Binder variants against a RusA family endonuclease

A tyrosine on a target helix lies at the centre of this binding site, where side chains from two binder helices meet its ring. The target is the RusA family crossover junction endodeoxyribonuclease of Clostridioides mangenotii, and the binder is a helical miniprotein of 68 residues. All structures and effects described here are computed predictions, and none has been measured in the laboratory.

Target sequence: MLKVEFTIPGECVSKDRPRFDNGHARTTGKTRYFEQSIKYLYGKRHYFEGLIKVSIHIYSKKPKKPSYLRPTKKDIDNMVKAVLDGLNGKAFKDDRYICELHASKHYAEEARTVVVIEDL

Starting binder sequence: MYTPEELEVATPIRYNIAKQVMSGGKISKKTVRKVMRRIYDNDAKDSPDLKKFFREFMKEYREFMKSA

Backbone model:
């Protein structure tokens, strides 16, 4: 059984509904960089060919006056989608083979996303 | 696939490159080579194929910078 863990630097993006105004290109570009960074960081790590579990733990920088103990500004499912789109075709063939998906979001001093992929 | 030693060398460098690109920064090929040399001297001297490792690392870096 193989298990891969790696960390993506920076704030996790949220793959929301596209905006079609003057800002849409910048939002698309940031999402593209995030996804490309995942592919780069994964590099020549193991390619999973069977059923898998994916765990995604997202750490955001704490604001000056947080309303809650954990981040609430971005929907976790949209953040997960951005991470999985970066992994798709690089760490595994297709999202359909993910049979267990765990996700969490937290505050931390350094923004990052920790990803664990393992065989079932 | 990188050996465990090669992965240990590559991981922190790739992390820093990705971090700088995501923040809108630039990093030059010269700077990347300098960092790779420094890491090699400190951590990865005994890698089985240093020339191949550096070649592949720089190829992947160039491809990432084109796509970023």
């Amino acid at each position: 059984m193989l298990k891969v863990e790696f960390t993506i630097p920076g704030e996790c993006v949220s793959k929301d509904r596209p905006r079609f105004d003057n800002g849409h290109a910048r939002t698309t570009g940031k999402t593209r960089y995030f996804e490309q960074s995942i592919k780069y960081l994964y590099g020549k790590r193991h390619y999973f060919e069977g059923l898998i579990k994916v765990s995604i733990h997202i750490y955001s920088k704490k604001p000056k006056k947080p309303s809650y103990l954990r981040p609430t500004k971005k929907d976790i499912d949209n953040m997960v989608k951005a991470v999985l789109d970066g992994l798709n075709g690089k760490a595994f063939k297709d999202d359909r083979y993910i049979c267990e998906l765990h996700a969490s979001k937290h505050y931390a001093e350094e923004a990052r996303t920790v990803v664990v992929i393992e065989d079932l | 696939m990188y050996t465990p030693e090669e992965l240990e060398v590559a991981t922190p460098i790739r992390y820093n490159i990705a971090k700088q690109v995501m923040s809108g920064g630039k990093i030059s090929k010269k700077t990347v080579r300098k960092v790779m040399r420094r890491i090699y001297d400190n951590d990865a001297k005994d890698s089985p194929d240093l020339k191949k490792f550096f070649r592949e690392f720089m190829k992947e870096y160039r491809e990432f910078m084109k796509s970023a």

That tyrosine, Y40, belongs to a helical stretch running from R32 to Y42. Beside it lie a strand carrying I8 and P9 and a loop spanning G43 to H46. The binder's first helix crosses the target's helix and strand, its third helix follows the target's helix, and its N-terminus meets the loop. Each variant is made from the current lead, initially the starting design, and is compared with it.

1. K19N, E56R and E60Y are introduced together. Binder K19 rests against target P9 and forms a salt bridge with E110, binder E56 pairs with target K44, and binder E60 only grazes target Y40 and K44. The variant ranks far lower, and no reliable binding arrangement is obtained. Removing both salt bridges and placing an arginine near K44 probably spoils the charge match, although no single mutation can be blamed.

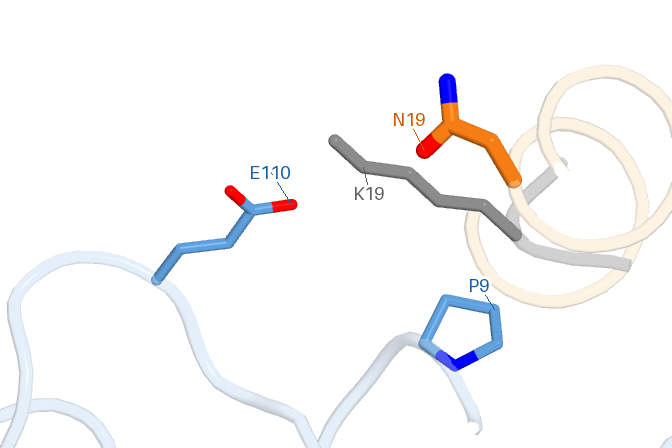
K19N near target P9 and E110, overlaid on the earlier pose, with the old side chain in gray, the new one in orange and target residues in blue. Each close-up shows one of several predicted models, with close polar atoms joined by dashes; the description keeps to bonds found in a majority of the models.

2. A18V enlarges an alanine in the binder's first helix that lies against target P9 and L41. Predicted binding is reduced. The valine's contacts cannot be assigned with confidence, but a side chain that branches next to the backbone may fit poorly here, and valine also favors helices less than alanine does.

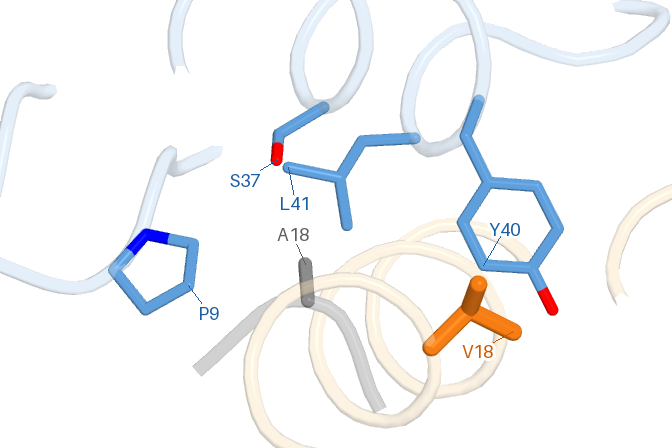
A18V overlaid on the earlier pose, with target P9, S37, Y40 and L41.

3. A68D places an acidic side chain at the binder's C-terminus, where alanine touches target Y33. This mutation is expected to reduce affinity. The geometry of the complex is uncertain, though a carboxylate, which is costly to remove from water, is plausibly a poor partner for the aromatic ring.

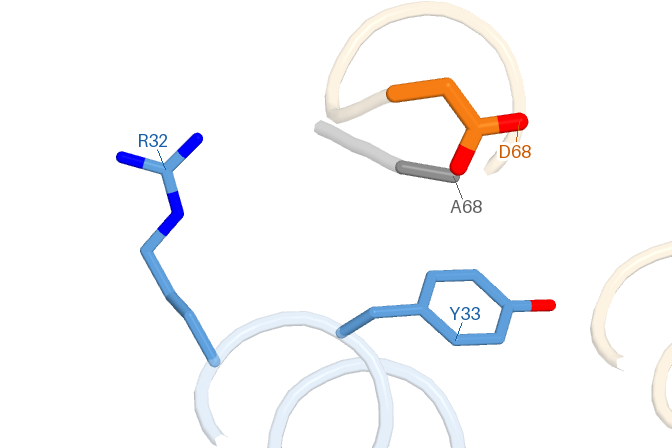
A68D beside target R32 and Y33.

4. A68I replaces the same alanine, next to target Y33, with a larger aliphatic residue. The modelled interface improves greatly, and this variant becomes the current lead. I68 contacts both Y33 and Q36 of the target, and binder V21 now also meets Y33. The added nonpolar surface probably helps the two binder residues enclose the tyrosine.

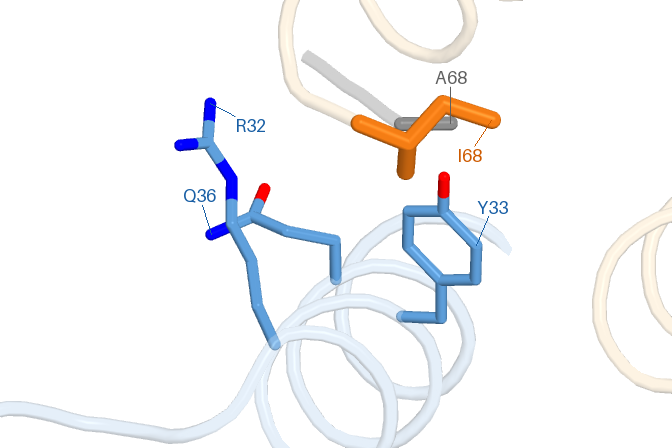
A68I with target R32, Y33 and Q36.

5. I17A shortens a residue of the binder's first helix that sits against target Y40. Predicted binding is sharply reduced, and the binder can no longer be placed reliably. Alanine is probably too short to provide the hydrophobic cover that isoleucine gives the ring.

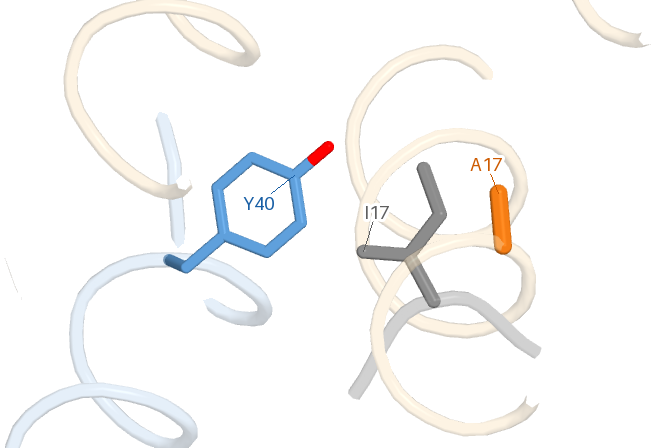
I17A and target Y40, overlaid on the earlier pose.

6. E60S alters a glutamate in the binder's third helix that, in the current lead, forms a salt bridge with target K44. The result ranks far lower. No dependable structure shows the new contacts, but serine has neither the charge nor the reach to keep that pairing, which may explain the loss.

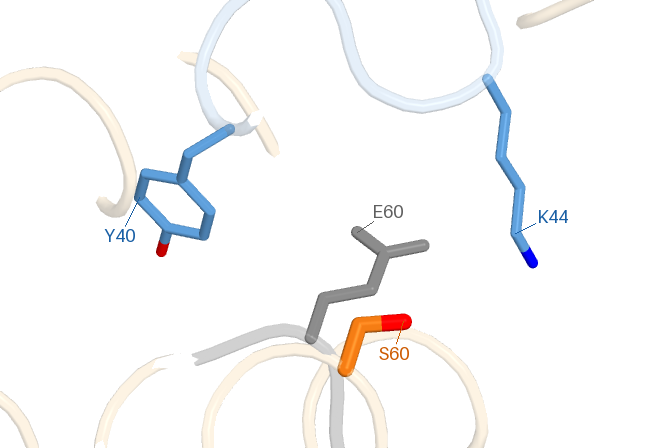
E60S overlaid on the earlier pose, near target Y40 and K44.

7. R14W exchanges a binder arginine lying along target Y40 for tryptophan. The mutation is expected to reduce affinity substantially, and the binding mode becomes uncertain. A rigid indole may be unable to follow the tyrosine surface as the long, flexible arginine does.

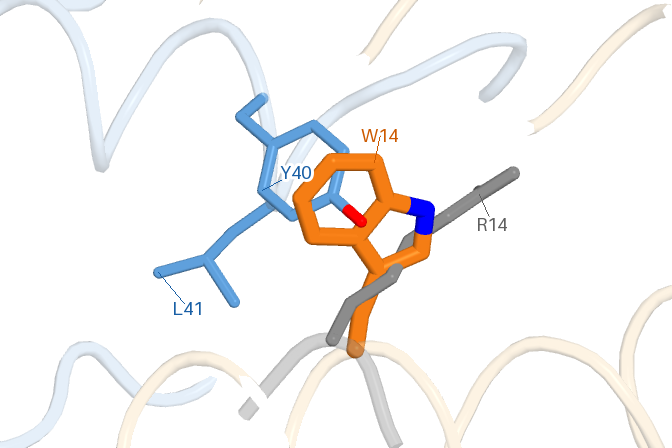
R14W with target Y40 and L41, overlaid on the earlier pose.

8. I68L moves the branch point of the binder's terminal side chain, which contacts target Y33 and Q36. Predicted binding is essentially unchanged, so the current lead keeps isoleucine. Leucine reaches the same target residues, suggesting that nonpolar bulk matters more here than exact shape.

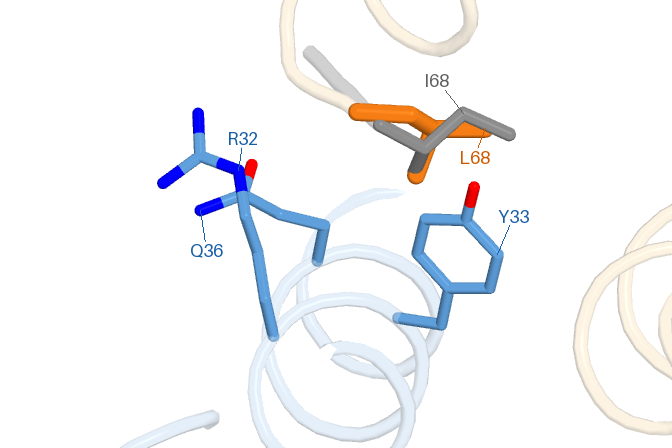
I68L beside target R32, Y33 and Q36.

9. E60L substitutes a hydrophobic residue for the binder glutamate paired with target K44. The modelled interface deteriorates markedly. Leucine makes only glancing contact with target Y40, while binder V21 parts from target Y33 and binder M22 from target P9. Since serine and leucine both fare badly, the glutamate's charge probably helps position this lead on the target.

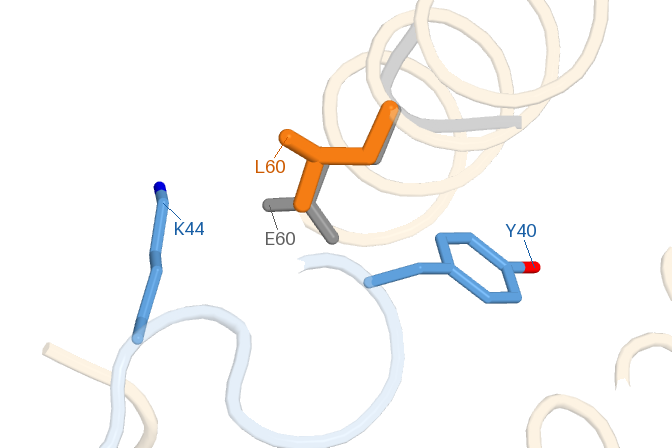
E60L with target Y40 and K44.

10. K19L, F64H and S67T are combined. Binder K19 contacts target P9 and pairs with E110, and binder F64 covers target Q36, S37 and Y40. Binder S67 hydrogen-bonds to target Q36 and, through its backbone, to R32. This variant ranks far lower and has no well-defined placement. The lost salt bridge, the more polar ring at position 64 and the branched threonine in a helix could each contribute, but their effects cannot be separated.

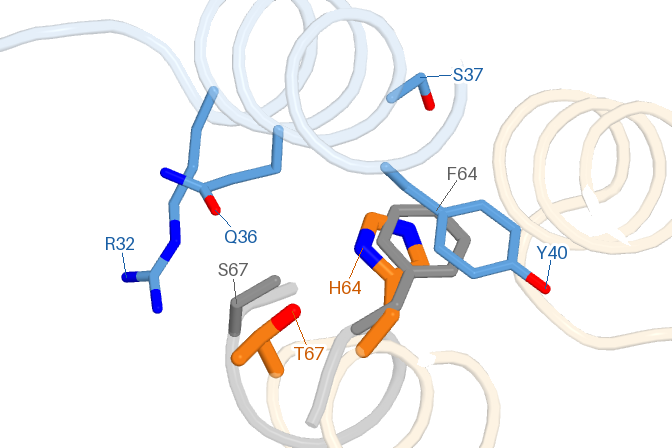
F64H and S67T overlaid on the earlier pose, with target R32, Q36, S37 and Y40.

11. R14N puts a short amide in place of the binder arginine alongside target Y40. Predicted binding is strongly reduced, with no trustworthy picture of the new contacts. Neither a large aromatic nor a small polar residue stands in for arginine, so the position probably depends on its combination of length, flexibility and a charged hydrogen-bonding tip.

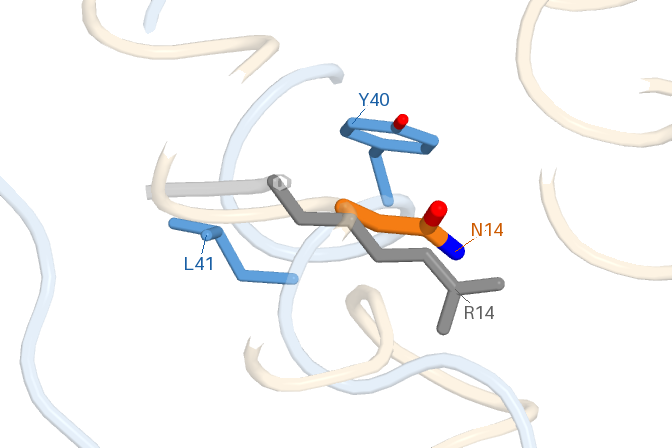
R14N near target Y40 and L41, overlaid on the earlier pose.

12. F64A removes the binder ring that spans target Q36, S37 and Y40. A large reduction in affinity is expected. Although the resulting complex is poorly defined, this single mutation suggests that phenylalanine anchors the binder's third helix across a surface too broad for a methyl group.

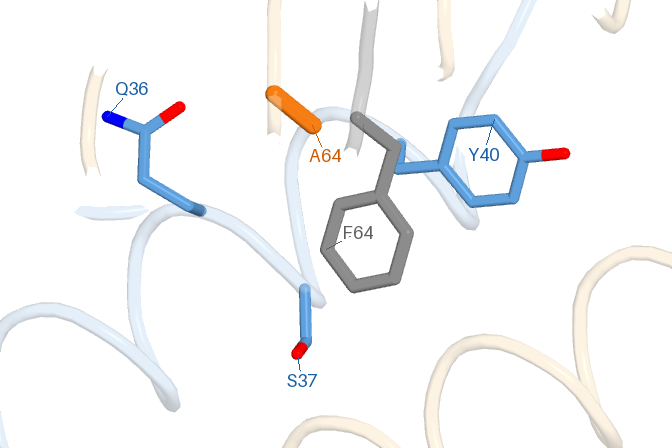
F64A with target Q36, S37 and Y40.

13. M22H replaces a methionine in the binder's first helix that nestles among target P9, F34 and S37. The variant ranks lower. Histidine keeps those neighbors and adds hydrogen bonds to S37 and the backbone of P9. These bonds may not repay the cost of burying a polar ring where a flexible, nonpolar chain sat.

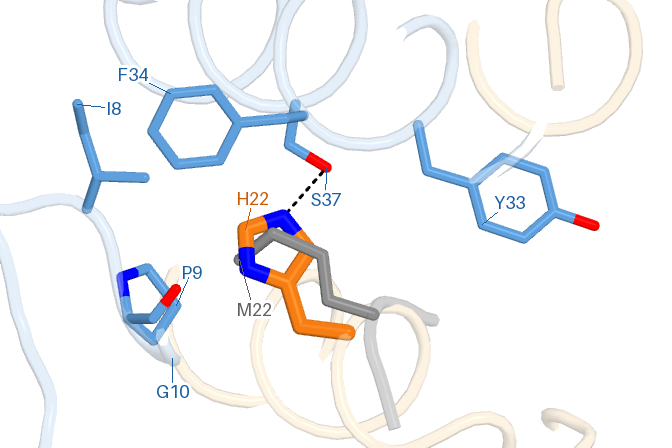
M22H among target I8, P9, G10, Y33, F34 and S37.

14. Y15T, A18F and F57E are made together. Binder Y15 lies over target T7 and P9, binder A18 meets P9 and L41, and binder F57 is at the very edge of contact with Y40. Predicted binding is improved, and all three mutations pass into the current lead. T15 retains only P9, F18 reaches target I8, P9, F34, S37, I38 and L41, and E57 remains peripheral. Binder Y2 gains a backbone hydrogen bond with target K44 and a contact with R45, and binder R14 bonds to the backbone of target Y40. Meanwhile, binder K19 loses its salt bridge to E110, and binder V21 and M22 separate from target Y33 and P9, respectively. With so much changing at once, this variant alone cannot show which mutation helps.

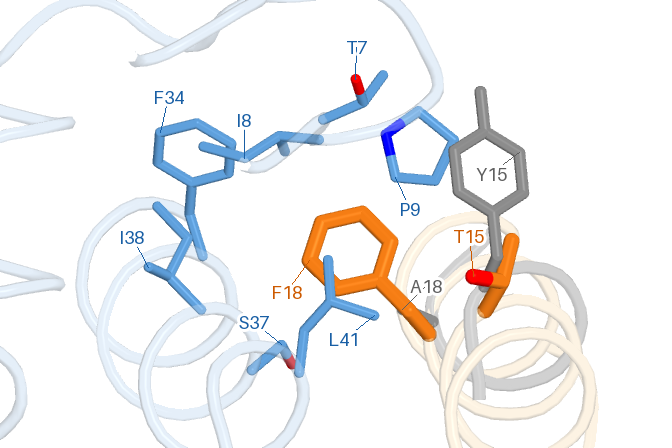
A18F and Y15T with target T7, I8, P9, F34, S37, I38 and L41.

15. T15L enlarges the binder threonine next to target P9. The modelled interface deteriorates, and threonine is kept. Leucine touches target L41 as well as P9, so its contacts do not explain the decline.

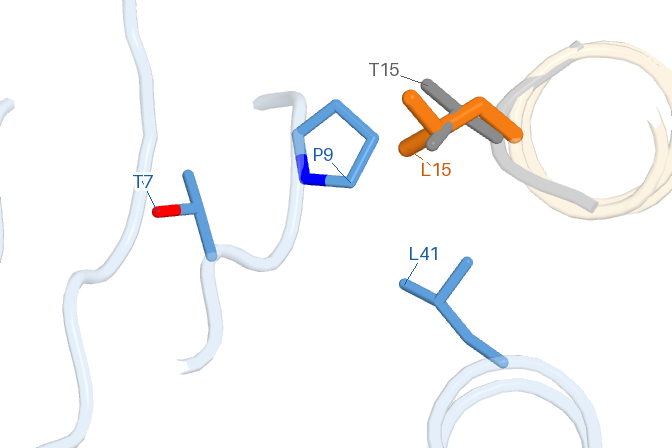
T15L near target T7, P9 and L41.

16. F18A restores the starting alanine where the binder's phenylalanine contacts target I8, P9, F34, S37, I38 and L41. The mutation is expected to enhance affinity greatly, and the variant becomes the current lead. A18 only brushes target P9 and S37, but binder V21 regains Y33, and binder M22 leaves Y33 for I8 and P9. The salt bridges from binder E56 and E60 to target K44 disappear. Despite its many contacts, the phenylalanine probably kept neighboring side chains from settling against the target. The gain in variant 14 therefore appears to come from Y15T, F57E or both.

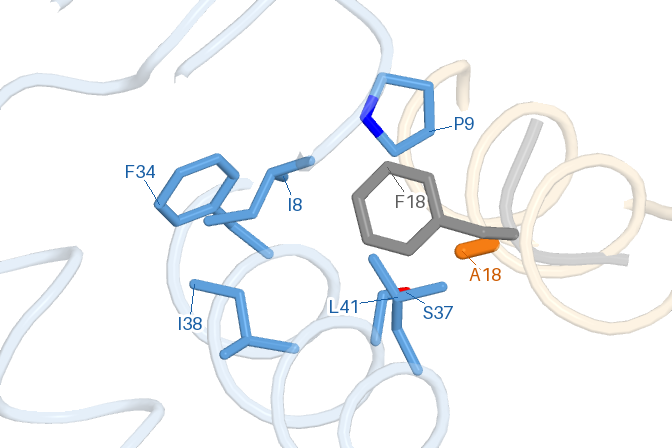
F18A among target I8, P9, F34, S37, I38 and L41.

17. I68S puts a small polar residue in place of the binder isoleucine touching target Y33. Predicted binding is greatly reduced, and the current lead stands. Serine loses Y33 and scarcely reaches Q36, and binder F64 loses target S37. New contacts from binder A18 to target S37 and binder M22 to target G10 do not compensate, nor does a restored salt bridge between binder E60 and target K44. As with the other variants at position 68, the likely explanation is that Y33 favors a sizeable nonpolar partner.

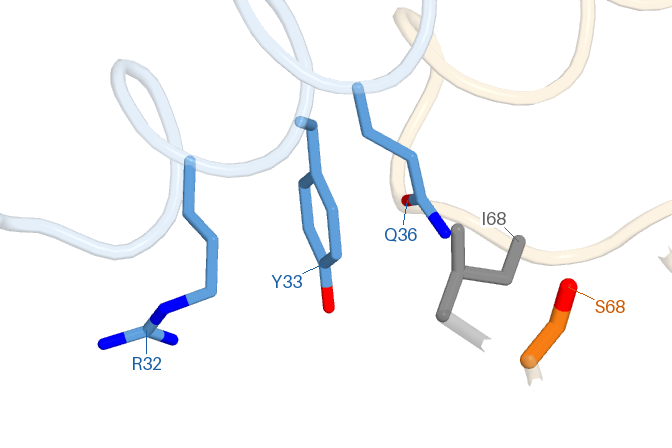
I68S beside target R32, Y33 and Q36.

Variant 16 is the best design of the series. It differs from the start by Y15T, F57E and A68I, ranks far higher, and has a confidently predicted interface.

Final binder sequence: MYTPEELEVATPIRTNIAKQVMSGGKISKKTVRKVMRRIYDNDAKDSPDLKKFFREEMKEYREFMKSI

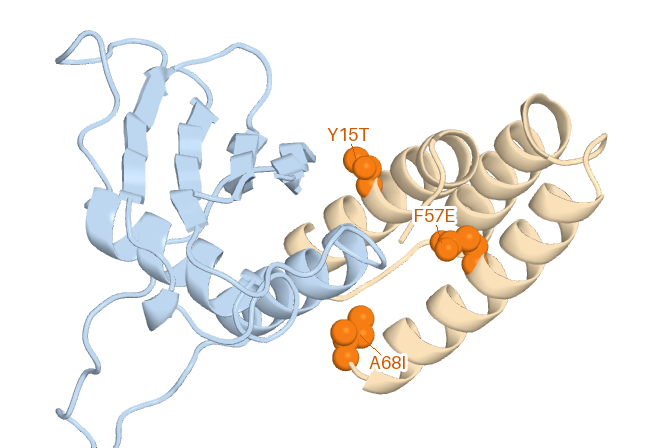
The whole final complex, with the target in pale blue, the binder in pale orange and side chains that differ from the start as orange spheres.

The predictions favor a binder that covers the target's two helical tyrosines, Y40 and Y33. Around Y40, they call for aliphatic bulk at binder position 17, phenylalanine at 64, and arginine at 14, which both lies against the tyrosine and hydrogen-bonds to its backbone. At Y33, they favor isoleucine or leucine at binder position 68, accompanied by V21. Between the target's strand and helix, the preferred binder residues are a flexible methionine at 22, a small alanine at 18, and threonine rather than leucine at 15. Binder M1, Y2, L7 and T11 contact the target's loop, but their preferences are untested. Glutamate at binder position 60 outranks serine and leucine, although the best design lacks its salt bridge to target K44.

The predictions argue against trimming binder I17 or F64, replacing R14, enlarging A18, or placing polar side chains at 22 or 68. Added contacts or hydrogen bonds do not by themselves improve predicted binding, which appears to depend more on matching each side chain's size and polarity to the target surface it faces.